# A nanobody against a Hymenobacter DUF5640 protein

A loop tryptophan, flanked by a glycine and an arginine, marks this site on a DUF5640 domain-containing protein from Hymenobacter. The binder is a 120-residue nanobody. Nothing here is measured: every structure and every effect on binding is a computed prediction.

Target sequence: MRFYTTLLLSAFLLILSSCKEDTVAPTTLFGRQWYNTFTPDEKDFFTFRTTSQTIGWRYDAFRMEADGNFIEYGLGPTDAGEERPGTWTETGKYTYQIKFTDPQRQGYTLHVQGVDSETLKARRTY

Starting nanobody: QVQLQESGGGLVQAGGSLRLSCAASGSISSIEGMGWYRQAPGKEREFVAGIKSNGRTKYADSVKGRFTISRDNDTVYLQMNSLKPEDTAVYYCAALIKLPGSIAQPGLYWGQGTQVTVSS

Here is the predicted structure of the unmutated complex.
């Protein structure tokens, strides 16, 4: 009987600690398409937004799903829209290893910071 | 540091022509594309024309047939013919530049802008 009470209190405290983070949790990251604005900062993080960005003739976006699915969007060799499906695995806080379904397409590590409902910053390292 | 320097703006009568130039300089690994944007007072900056490293061009519908973009190395040009008062704006050079080092994709860099004024 007393073991249940101790476990419940510990789980409750962990939940409260998670809810106090300033950054929008992984749920905000998932289920939406993030469009690159091609605006780098001094650490090579690019700003992405949830609204489509008109950069003339350049296009880069991605979507992550909570189930581990990942899709990158870009232009193919003929400048037609291209979807690049793959998977993500969390390798650190806001750090994800991307592996594409196409084995000839090089994966990367996606570093994410500053996530809110409309923007995030991300950097790819290979 | 990367710098984009525009030139060739000015005052011209409707129906006239201007040629804008923009030179990119500094520490650059590659330039994937160069182009022009414009911003009229009280309006959002809009795409005008772009040219990719493979030579492919793109134009806003409002300038097709009147404007021609071209590129020579790290310099982009915009030949503006049959100018209209509606073309009055600050014209900004933009370039997709890959810096030397660990940057995985190019960033978008901007010039300071050059004023184009078309009088009726």
């Amino acid at each position: 009987m007393r073991f249940y009470t101790t476990l419940l209190l510990s789980a409750f405290l962990l939940i409260l600690s998670s809810c106090k983070e300033d950054t929008v949790a992984p749920t905000t990251l998932f289920g939406r398409q993030w469009y690159n604005t091609f605006t780098p900062d001094e650490k090579d993080f690019f700003t992405f937004r949830t609204t489509s960005q008109t950069i003339g003739w350049r296009y880069d976006a991605f979507r992550m799903e909570a189930d581990g699915n990942f899709i990158e969007y870009g232009l193919g060799p003929t400048d037609a829209g291209e979807e690049r499906p793959g998977t993500w695995t969390e390798t650190g806080k806001y750090t994800y290893q991307i592996k594409f379904t196409d084995p000839q397409r090089q994966g990367y590590t996606l570093h994410v910071q500053g996530v809110d409902s409309e923007t995030l910053k991300a950097r790819r390292t290979y | 540091q990367v710098q984009l320097q525009e030139s060739g703006g000015g005052l011209v009568q409707a129906g006239g022509s201007l040629r804008l130039s923009c030179a990119a300089s500094g520490s650059i690994s590659s330039i994937e594309g160069m182009g022009w944007y414009r911003q009229a007072p009280g309006k959002e900056r809009e795409f005008v024309a772009g040219i990719k490293s493979n030579g492919r061009t793109k134009y806003a519908d409002s300038v097709k047939g009147r404007f021609t973009i071209s590129r020579d190395n790290d310099t982009v040009y915009l030949q503006m013919n049959s100018l209209k008062p509606e073309d009055t704006a600050v014209y900004y050079c933009a370039a997709l530049i890959k810096l030397p080092g660990s940057i995985a994709q190019p960033g978008l860099y901007w010039g300071q802008g050059t004023q184009v004024t078309v009088s009726s």

Numbering is sequential along each chain, not by an antibody convention. At the start, the target's Trp57 lies against binder Phe47, Lys52, Lys58 and Leu96. Binder Glu32 forms a salt bridge with target Arg58, while binder Lys52 and Arg56 pair with target Asp79. Framework Tyr37 holds target Ile55, and CDR3 reaches across the target's Phe38, Asp44, Phe46 and Arg124.

Each step mutates the reference, meaning the best nanobody so far, and is compared with it.

## The CDR3 tip and CDR2

The first step changes serine 102 to proline and isoleucine 103 to threonine; relative to the reference, predicted binding is about unchanged. In CDR3, Ser102 only grazes target Asp44 and Ile103 rests against it. Neither replacement keeps a steady contact, and binder Leu108 loses touch with target Ile55. These contacts appear to be worth little, and the starting design remains the reference.

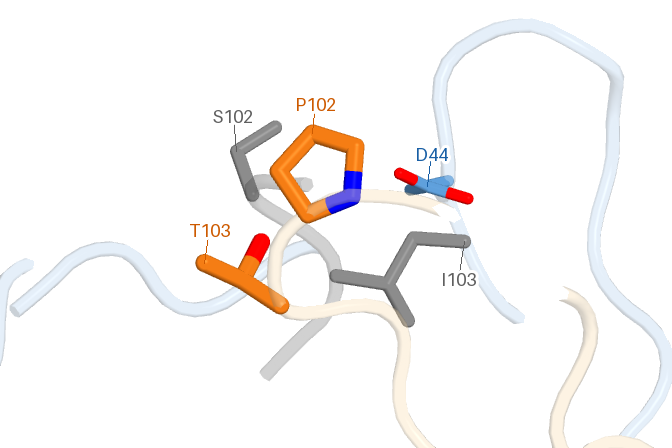
Serine 102 to proline and isoleucine 103 to threonine near target Asp44, with old side chains gray, new ones orange and target residues blue. Throughout, dashed lines are the polar contacts of just the one model drawn; only those that persist from model to model count as bonds in the text.

In terms of predicted binding, changing lysine 52 to arginine, isoleucine 103 to threonine and alanine 104 to lysine is an improvement over the reference. Arg52 keeps the lysine's contact with target Trp57 and its salt bridge to Asp79; a flat guanidinium group suits both an aromatic ring and a carboxylate. Thr103 lies against target Asp44, as the isoleucine does. Lys104 reaches target Tyr126, where alanine has no steady partner. This step cannot apportion the credit, and all three mutations carry forward.

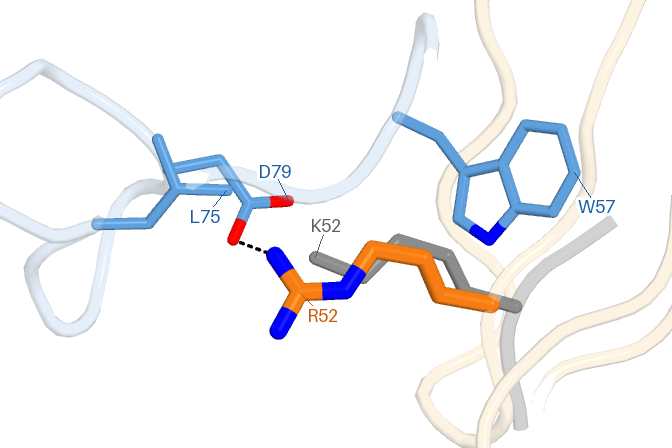
Lysine 52 to arginine, with target Trp57, Leu75 and Asp79.

## Around target Arg58 and Phe38

Predicted affinity after mutating glutamate 32 to lysine stands far below that of the reference. The CDR1 glutamate pairs with target Arg58, whereas the lysine variant cannot be placed reliably on the target. The likely cause is that an attractive charge pair becomes a repulsive one. Glu32 stays.

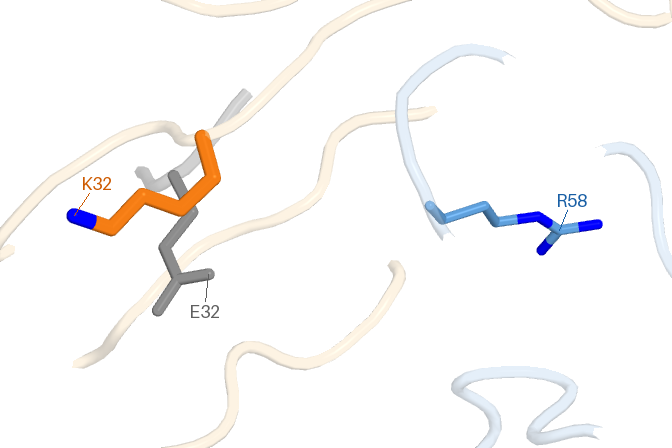
Glutamate 32 to lysine beside target Arg58.

Next comes leucine 108 to arginine, and modelled binding deteriorates sharply. Leu108, in CDR3, lies against target Phe38, and the two residues share a backbone hydrogen bond. With arginine, no dependable complex emerges. Arginine could in principle make the same backbone bond, so the trouble is probably a long, charged side chain on a nonpolar patch. The leucine is kept.

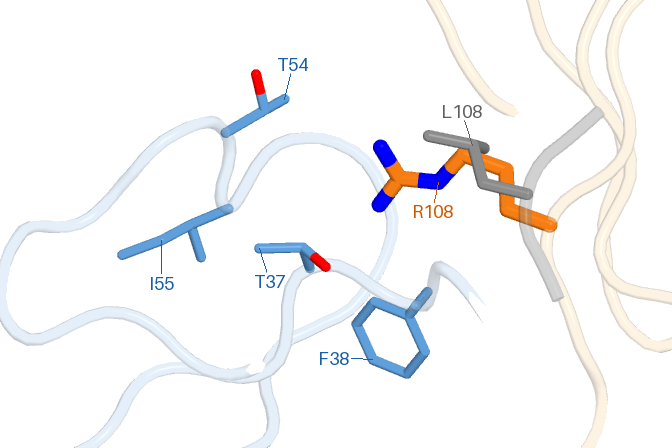
Leucine 108 to arginine, with target Thr37, Phe38, Thr54 and Ile55.

## The tryptophan loop and the base of CDR3

For predicted binding, lysine 58 to tyrosine together with proline 106 to phenylalanine is a gain over the reference. In CDR2, Lys58 touches target Gly56 and hydrogen-bonds to its backbone; Tyr58 instead sets its ring against target Trp57. Phe106, like the proline, only brushes target Phe38, Phe46 and Arg58.

Other contacts rearrange. Binder Glu32 gains a hydrogen bond to Trp57, and binder Leu99 settles on target Pro40 and Asp44. Binder Tyr37 and Leu96 lose contact with Trp57, and binder Gln105 loses a hydrogen bond to target Asp60. Both mutations enter the reference, their separate effects unresolved by this step.

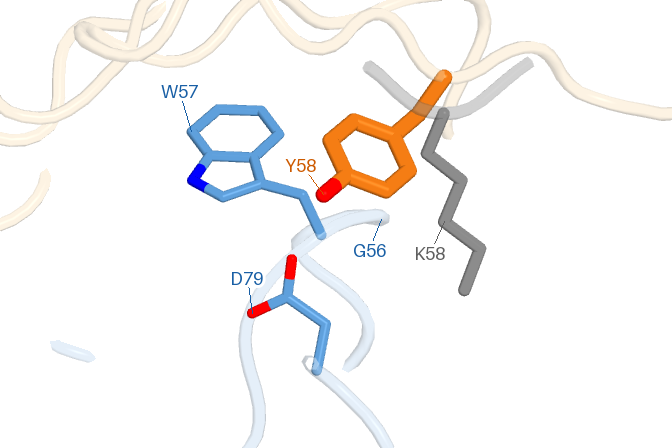
Lysine 58 to tyrosine, with target Gly56, Trp57 and Asp79.

Computed affinity with glycine 107 changed to alanine falls far short of the reference. Gly107 sits just at the edge of target Phe38, Pro40 and Phe46; alanine has no steady contact, and the whole nanobody shifts. Binder Tyr37 trades its packing and hydrogen bond at target Ile55 for contact with Trp57, and binder Glu32 loses its bond to that tryptophan. New contacts, from binder Glu44 to target Arg49 and binder Arg45 to target Pro40, do not compensate. The loop may need glycine's small size or backbone freedom, and Gly107 stays.

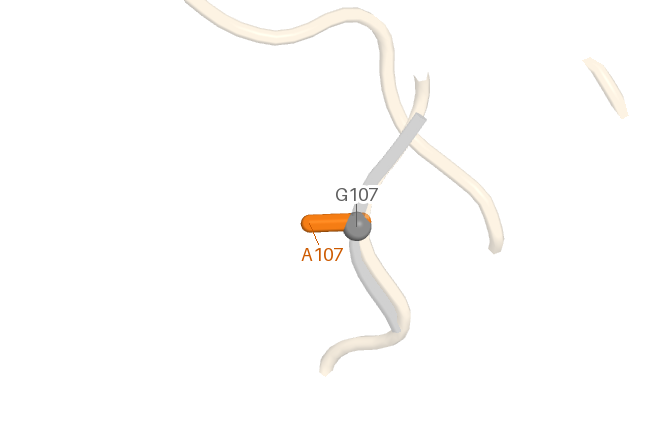
Glycine 107 to alanine, with the old binder laid onto the new pose and no target residue close enough to draw.

With glycine 50 mutated to leucine and tyrosine 109 to serine, predicted binding drops steeply. Gly50, in CDR2, lightly touches target Trp57, while Tyr109, in CDR3, has no steady target contact. The variant finds no convincing position. Leucine may crowd the tryptophan, or losing the tyrosine may unsettle CDR3 from within. Neither mutation is retained.

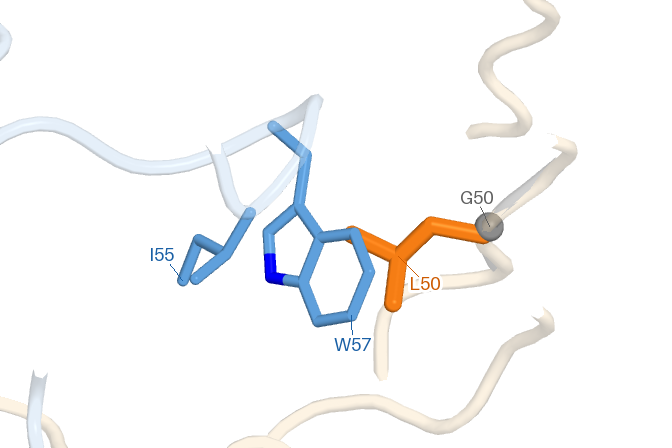
Glycine 50 to leucine near target Ile55 and Trp57, with the variant laid onto the earlier design's pose.

In terms of modelled binding, lysine 104 to arginine, phenylalanine 106 to leucine and glycine 107 to aspartate together mark a large setback. In the reference, Lys104 hydrogen-bonds to target Gln106 and lies on Tyr126, while the other two positions skim the target surface around Phe38 and Phe46. The variant's placement is uncertain. Given the alanine result, Asp107 is a plausible culprit, but it is not tested alone. The reference stands.

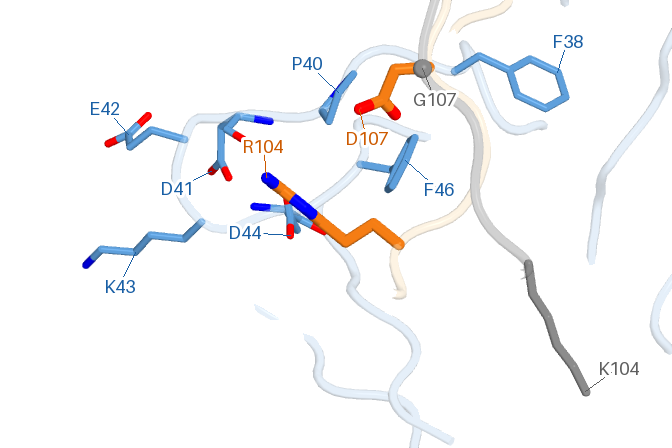
Lysine 104 to arginine and glycine 107 to aspartate, laid onto the earlier design's pose, with target Phe38, Pro40 to Asp44, and Phe46.

Expected affinity after phenylalanine 106 to glutamine, leucine 108 to tyrosine and tyrosine 109 to isoleucine is much lower than the reference's. No reliable binding mode remains. Of the original residues, only Leu108 engages the target firmly, at Phe38. A bulkier tyrosine may fit poorly there, though removing the rings at 106 and 109 could also reshape CDR3. All three mutations are dropped.

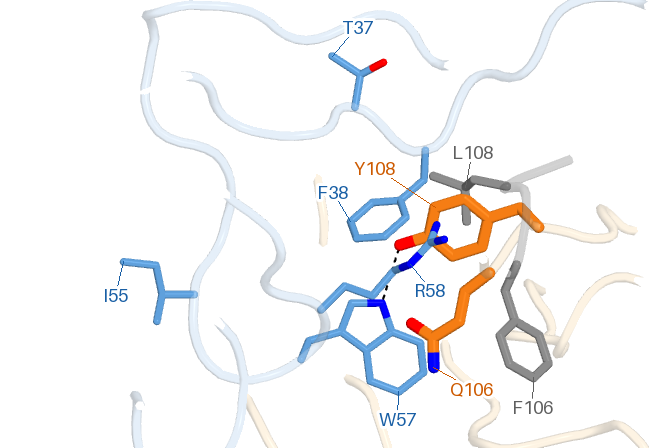
Leucine 108 to tyrosine and phenylalanine 106 to glutamine, with target Thr37, Phe38, Ile55, Trp57 and Arg58.

## Between target Trp57 and Asp79

This step takes arginine 52 to glutamate, arginine 56 to lysine and glycine 107 to methionine; predicted binding deteriorates severely. Both CDR2 arginines form salt bridges with target Asp79, and Arg52 also lies on Trp57. The variant has no well-defined placement. Glutamate would face a like charge, but the loss of Gly107 could explain the result by itself. The reference is unchanged.

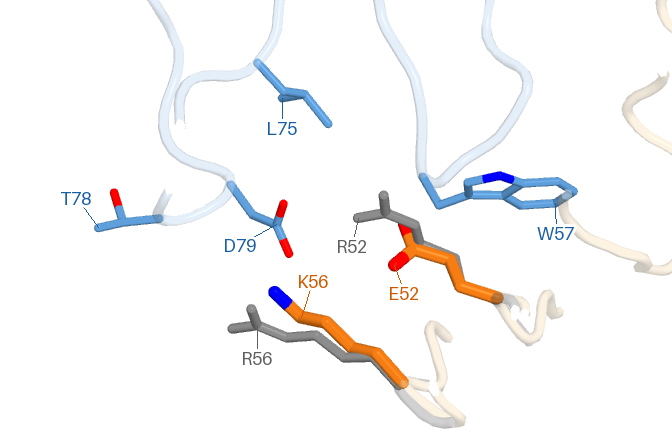
Arginine 52 to glutamate and arginine 56 to lysine, laid onto the earlier design's pose, with target Trp57, Leu75, Thr78 and Asp79.

For computed binding, returning tyrosine 58 to lysine is neither a clear gain nor a clear loss. Tyr58 lies on target Trp57; lysine also touches that ring and recovers its packing and backbone hydrogen bond at target Gly56. Binder Glu32 loses its hydrogen bond to Trp57. Since either residue serves, the earlier joint gain probably owes more to Phe106, although its light contacts do not show why. Tyr58 remains in the reference.

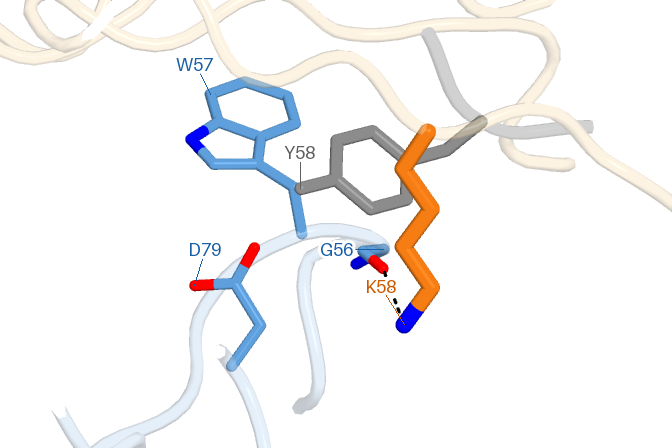
Tyrosine 58 to lysine, with target Gly56, Trp57 and Asp79.

Predicted affinity after glutamate 32 to aspartate, glycine 33 to proline and arginine 52 to phenylalanine lies far below the reference's. All three original residues meet target Trp57, Gly33 only faintly, and Glu32 and Arg52 also pair with target Arg58 and Asp79 respectively. The variant cannot be positioned with confidence. Aspartate preserves the charge, whereas proline restricts the CDR1 backbone and phenylalanine cannot form a salt bridge. The set is discarded without any one cause being isolated.

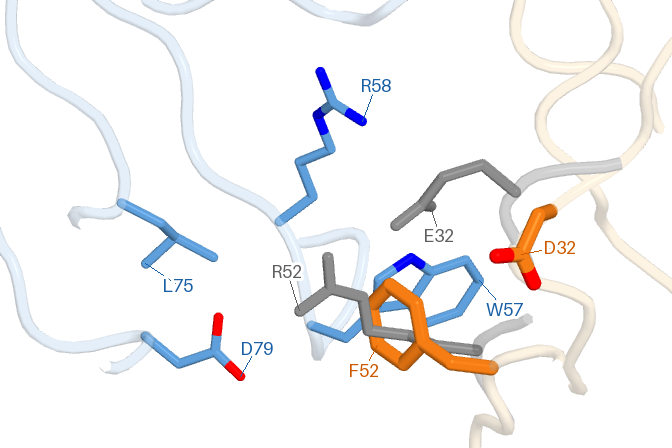
Arginine 52 to phenylalanine and glutamate 32 to aspartate, laid onto the earlier design's pose, with target Trp57, Arg58, Leu75 and Asp79.

## CDR3 along target Phe46 and Tyr126

When lysine 104 becomes glycine, modelled binding weakens. The hydrogen bond to target Gln106 and the contact with Tyr126 disappear, and binder Leu99 comes away from target Asp44. This single mutation suggests that the long side chain contributes, and that it may account for part of the gain when it first arrives. Lys104 stays.

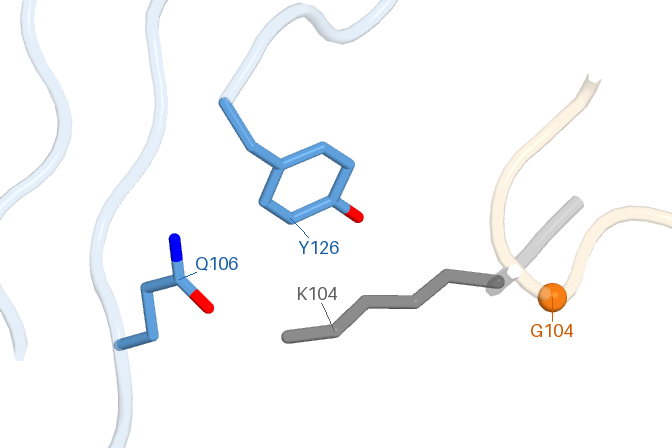
Lysine 104 to glycine, with target Gln106 and Tyr126.

In terms of predicted binding, glutamine 105 to proline with phenylalanine 106 to leucine is a major loss. Gln105 lies on target Phe46 and hydrogen-bonds to the backbone of Arg124; the variant yields no trustworthy complex. Proline has no hydrogen-bond donor and constrains the loop, while leucine removes a ring that may help shape it. Either could be responsible, and neither is kept.

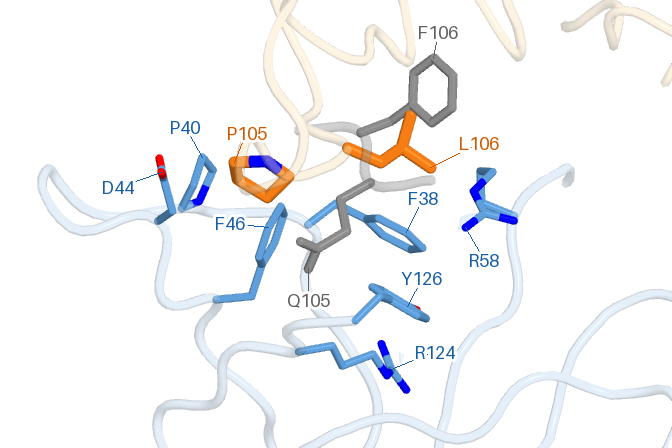
Glutamine 105 to proline and phenylalanine 106 to leucine, with target residues including Phe38, Phe46, Arg124 and Tyr126.

Computed affinity after leucine 99 to glutamate and lysine 104 to alanine sits far beneath that of the reference. Leu99 covers target Pro40, Asp44 and Phe46, and Lys104 reaches target Gln106 and Tyr126. No credible arrangement is found for the variant. Glycine at 104 costs less than this pair, so much of the damage probably comes from placing a carboxylate beside nonpolar rings and an aspartate. Both original residues remain.

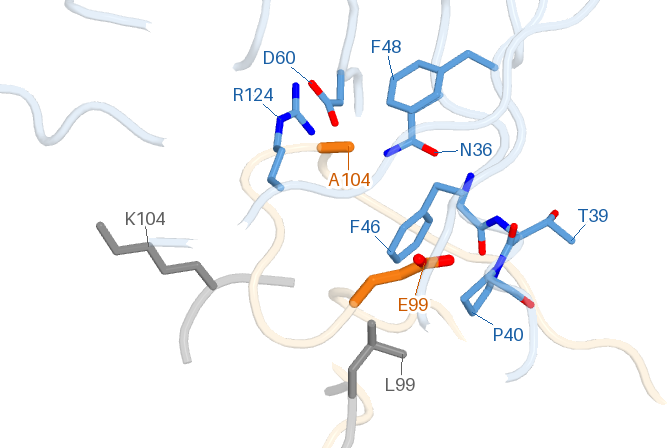
Lysine 104 to alanine and leucine 99 to glutamate, laid onto the earlier design's pose, with target residues including Phe38, Pro40, Phe46 and Arg124.

## The two sides of target Trp57

Here arginine 52 goes to phenylalanine, tyrosine 58 to isoleucine and phenylalanine 106 to isoleucine, and predicted binding declines heavily. Arg52 and Tyr58 both lie against target Trp57, and Phe106 makes only glancing contacts. The variant's position is unresolved. Nonpolar replacements might suit the tryptophan, but they remove a charged partner for target Asp79. That loss is a reasonable suspect, though not an isolated one, and the reference holds.

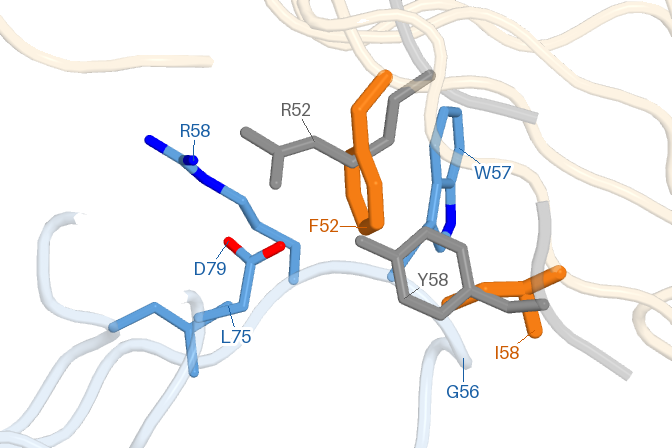
Arginine 52 to phenylalanine and tyrosine 58 to isoleucine, with target Gly56, Trp57, Arg58, Leu75 and Asp79.

In terms of expected binding, glutamate 32 to aspartate on its own improves on the reference. Aspartate keeps the hydrogen bond to target Trp57 and the salt bridge to Arg58, and now also packs against that arginine. The shorter acid seems to fit more snugly, even though binder Leu96 loses contact with target Arg58 and binder Arg52 comes close to its like charge. Asp32 carries forward. The earlier loss in its company therefore points to Pro33, Phe52 or the combination.

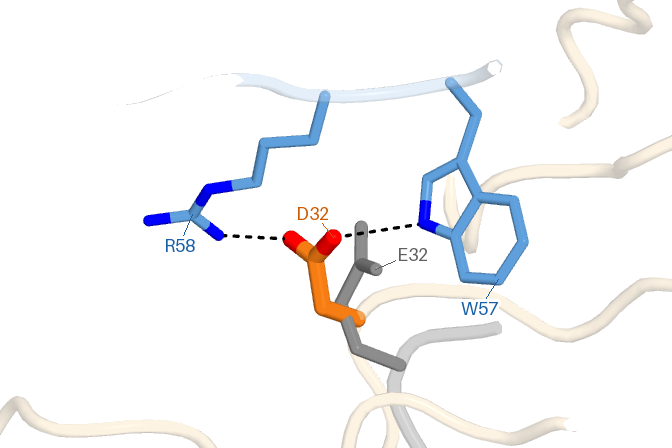
Glutamate 32 to aspartate, with target Trp57 and Arg58.

## The resulting interface

This aspartate variant is the best design overall and is predicted to bind far better than the start, with moderate confidence in the modelled interface. It carries Asp32, Arg52, Tyr58, Thr103, Lys104 and Phe106.

Final nanobody: QVQLQESGGGLVQAGGSLRLSCAASGSISSIDGMGWYRQAPGKEREFVAGIRSNGRTYYADSVKGRFTISRDNDTVYLQMNSLKPEDTAVYYCAALIKLPGSTKQFGLYWGQGTQVTVSS

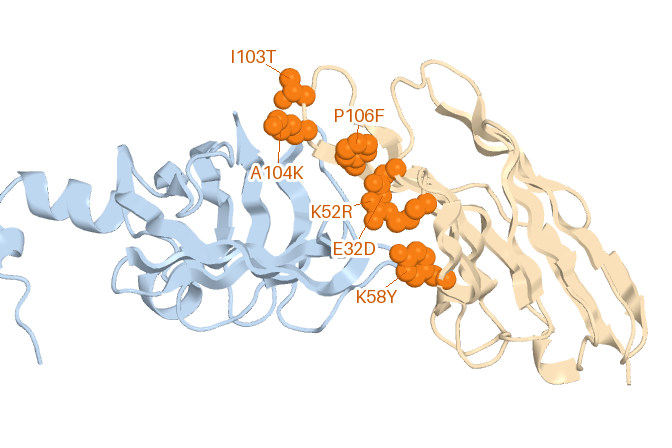
The final complex, with the target pale blue, the binder pale orange and side chains that differ from the start as orange spheres.

## What the target asks of a binder

The predictions favor surrounding target Trp57 while matching the charges nearby. Target Arg58 calls for an acid at binder position 32, preferably aspartate. Target Asp79 is met by binder Arg52 and Arg56, with hydrogen bonds from Asn54 and Tyr58, although lysine serves about as well at 58. Binder Phe47 and Leu96 add packing on the tryptophan, and Tyr37 holds target Ile55.

Along CDR3, the models favor leucines at 99 and 108 for the target's Pro40, Phe46 and Phe38, glycine at 107 and probably phenylalanine at 106. Binder Gln105 bonds to the backbone of target Arg124, and Lys104 extends to target Gln106 and Tyr126. Positions 102 and 103 appear more forgiving.

The clearest things to avoid, on these predictions, are lysine at 32, arginine at 108, even a methyl group at 107, and stripping the side chain from 104. An acid at 99, loss of the positive charge at 52, bulk at 50 and proline at 33 or 105 also look unfavorable, but that evidence comes only from combined mutations.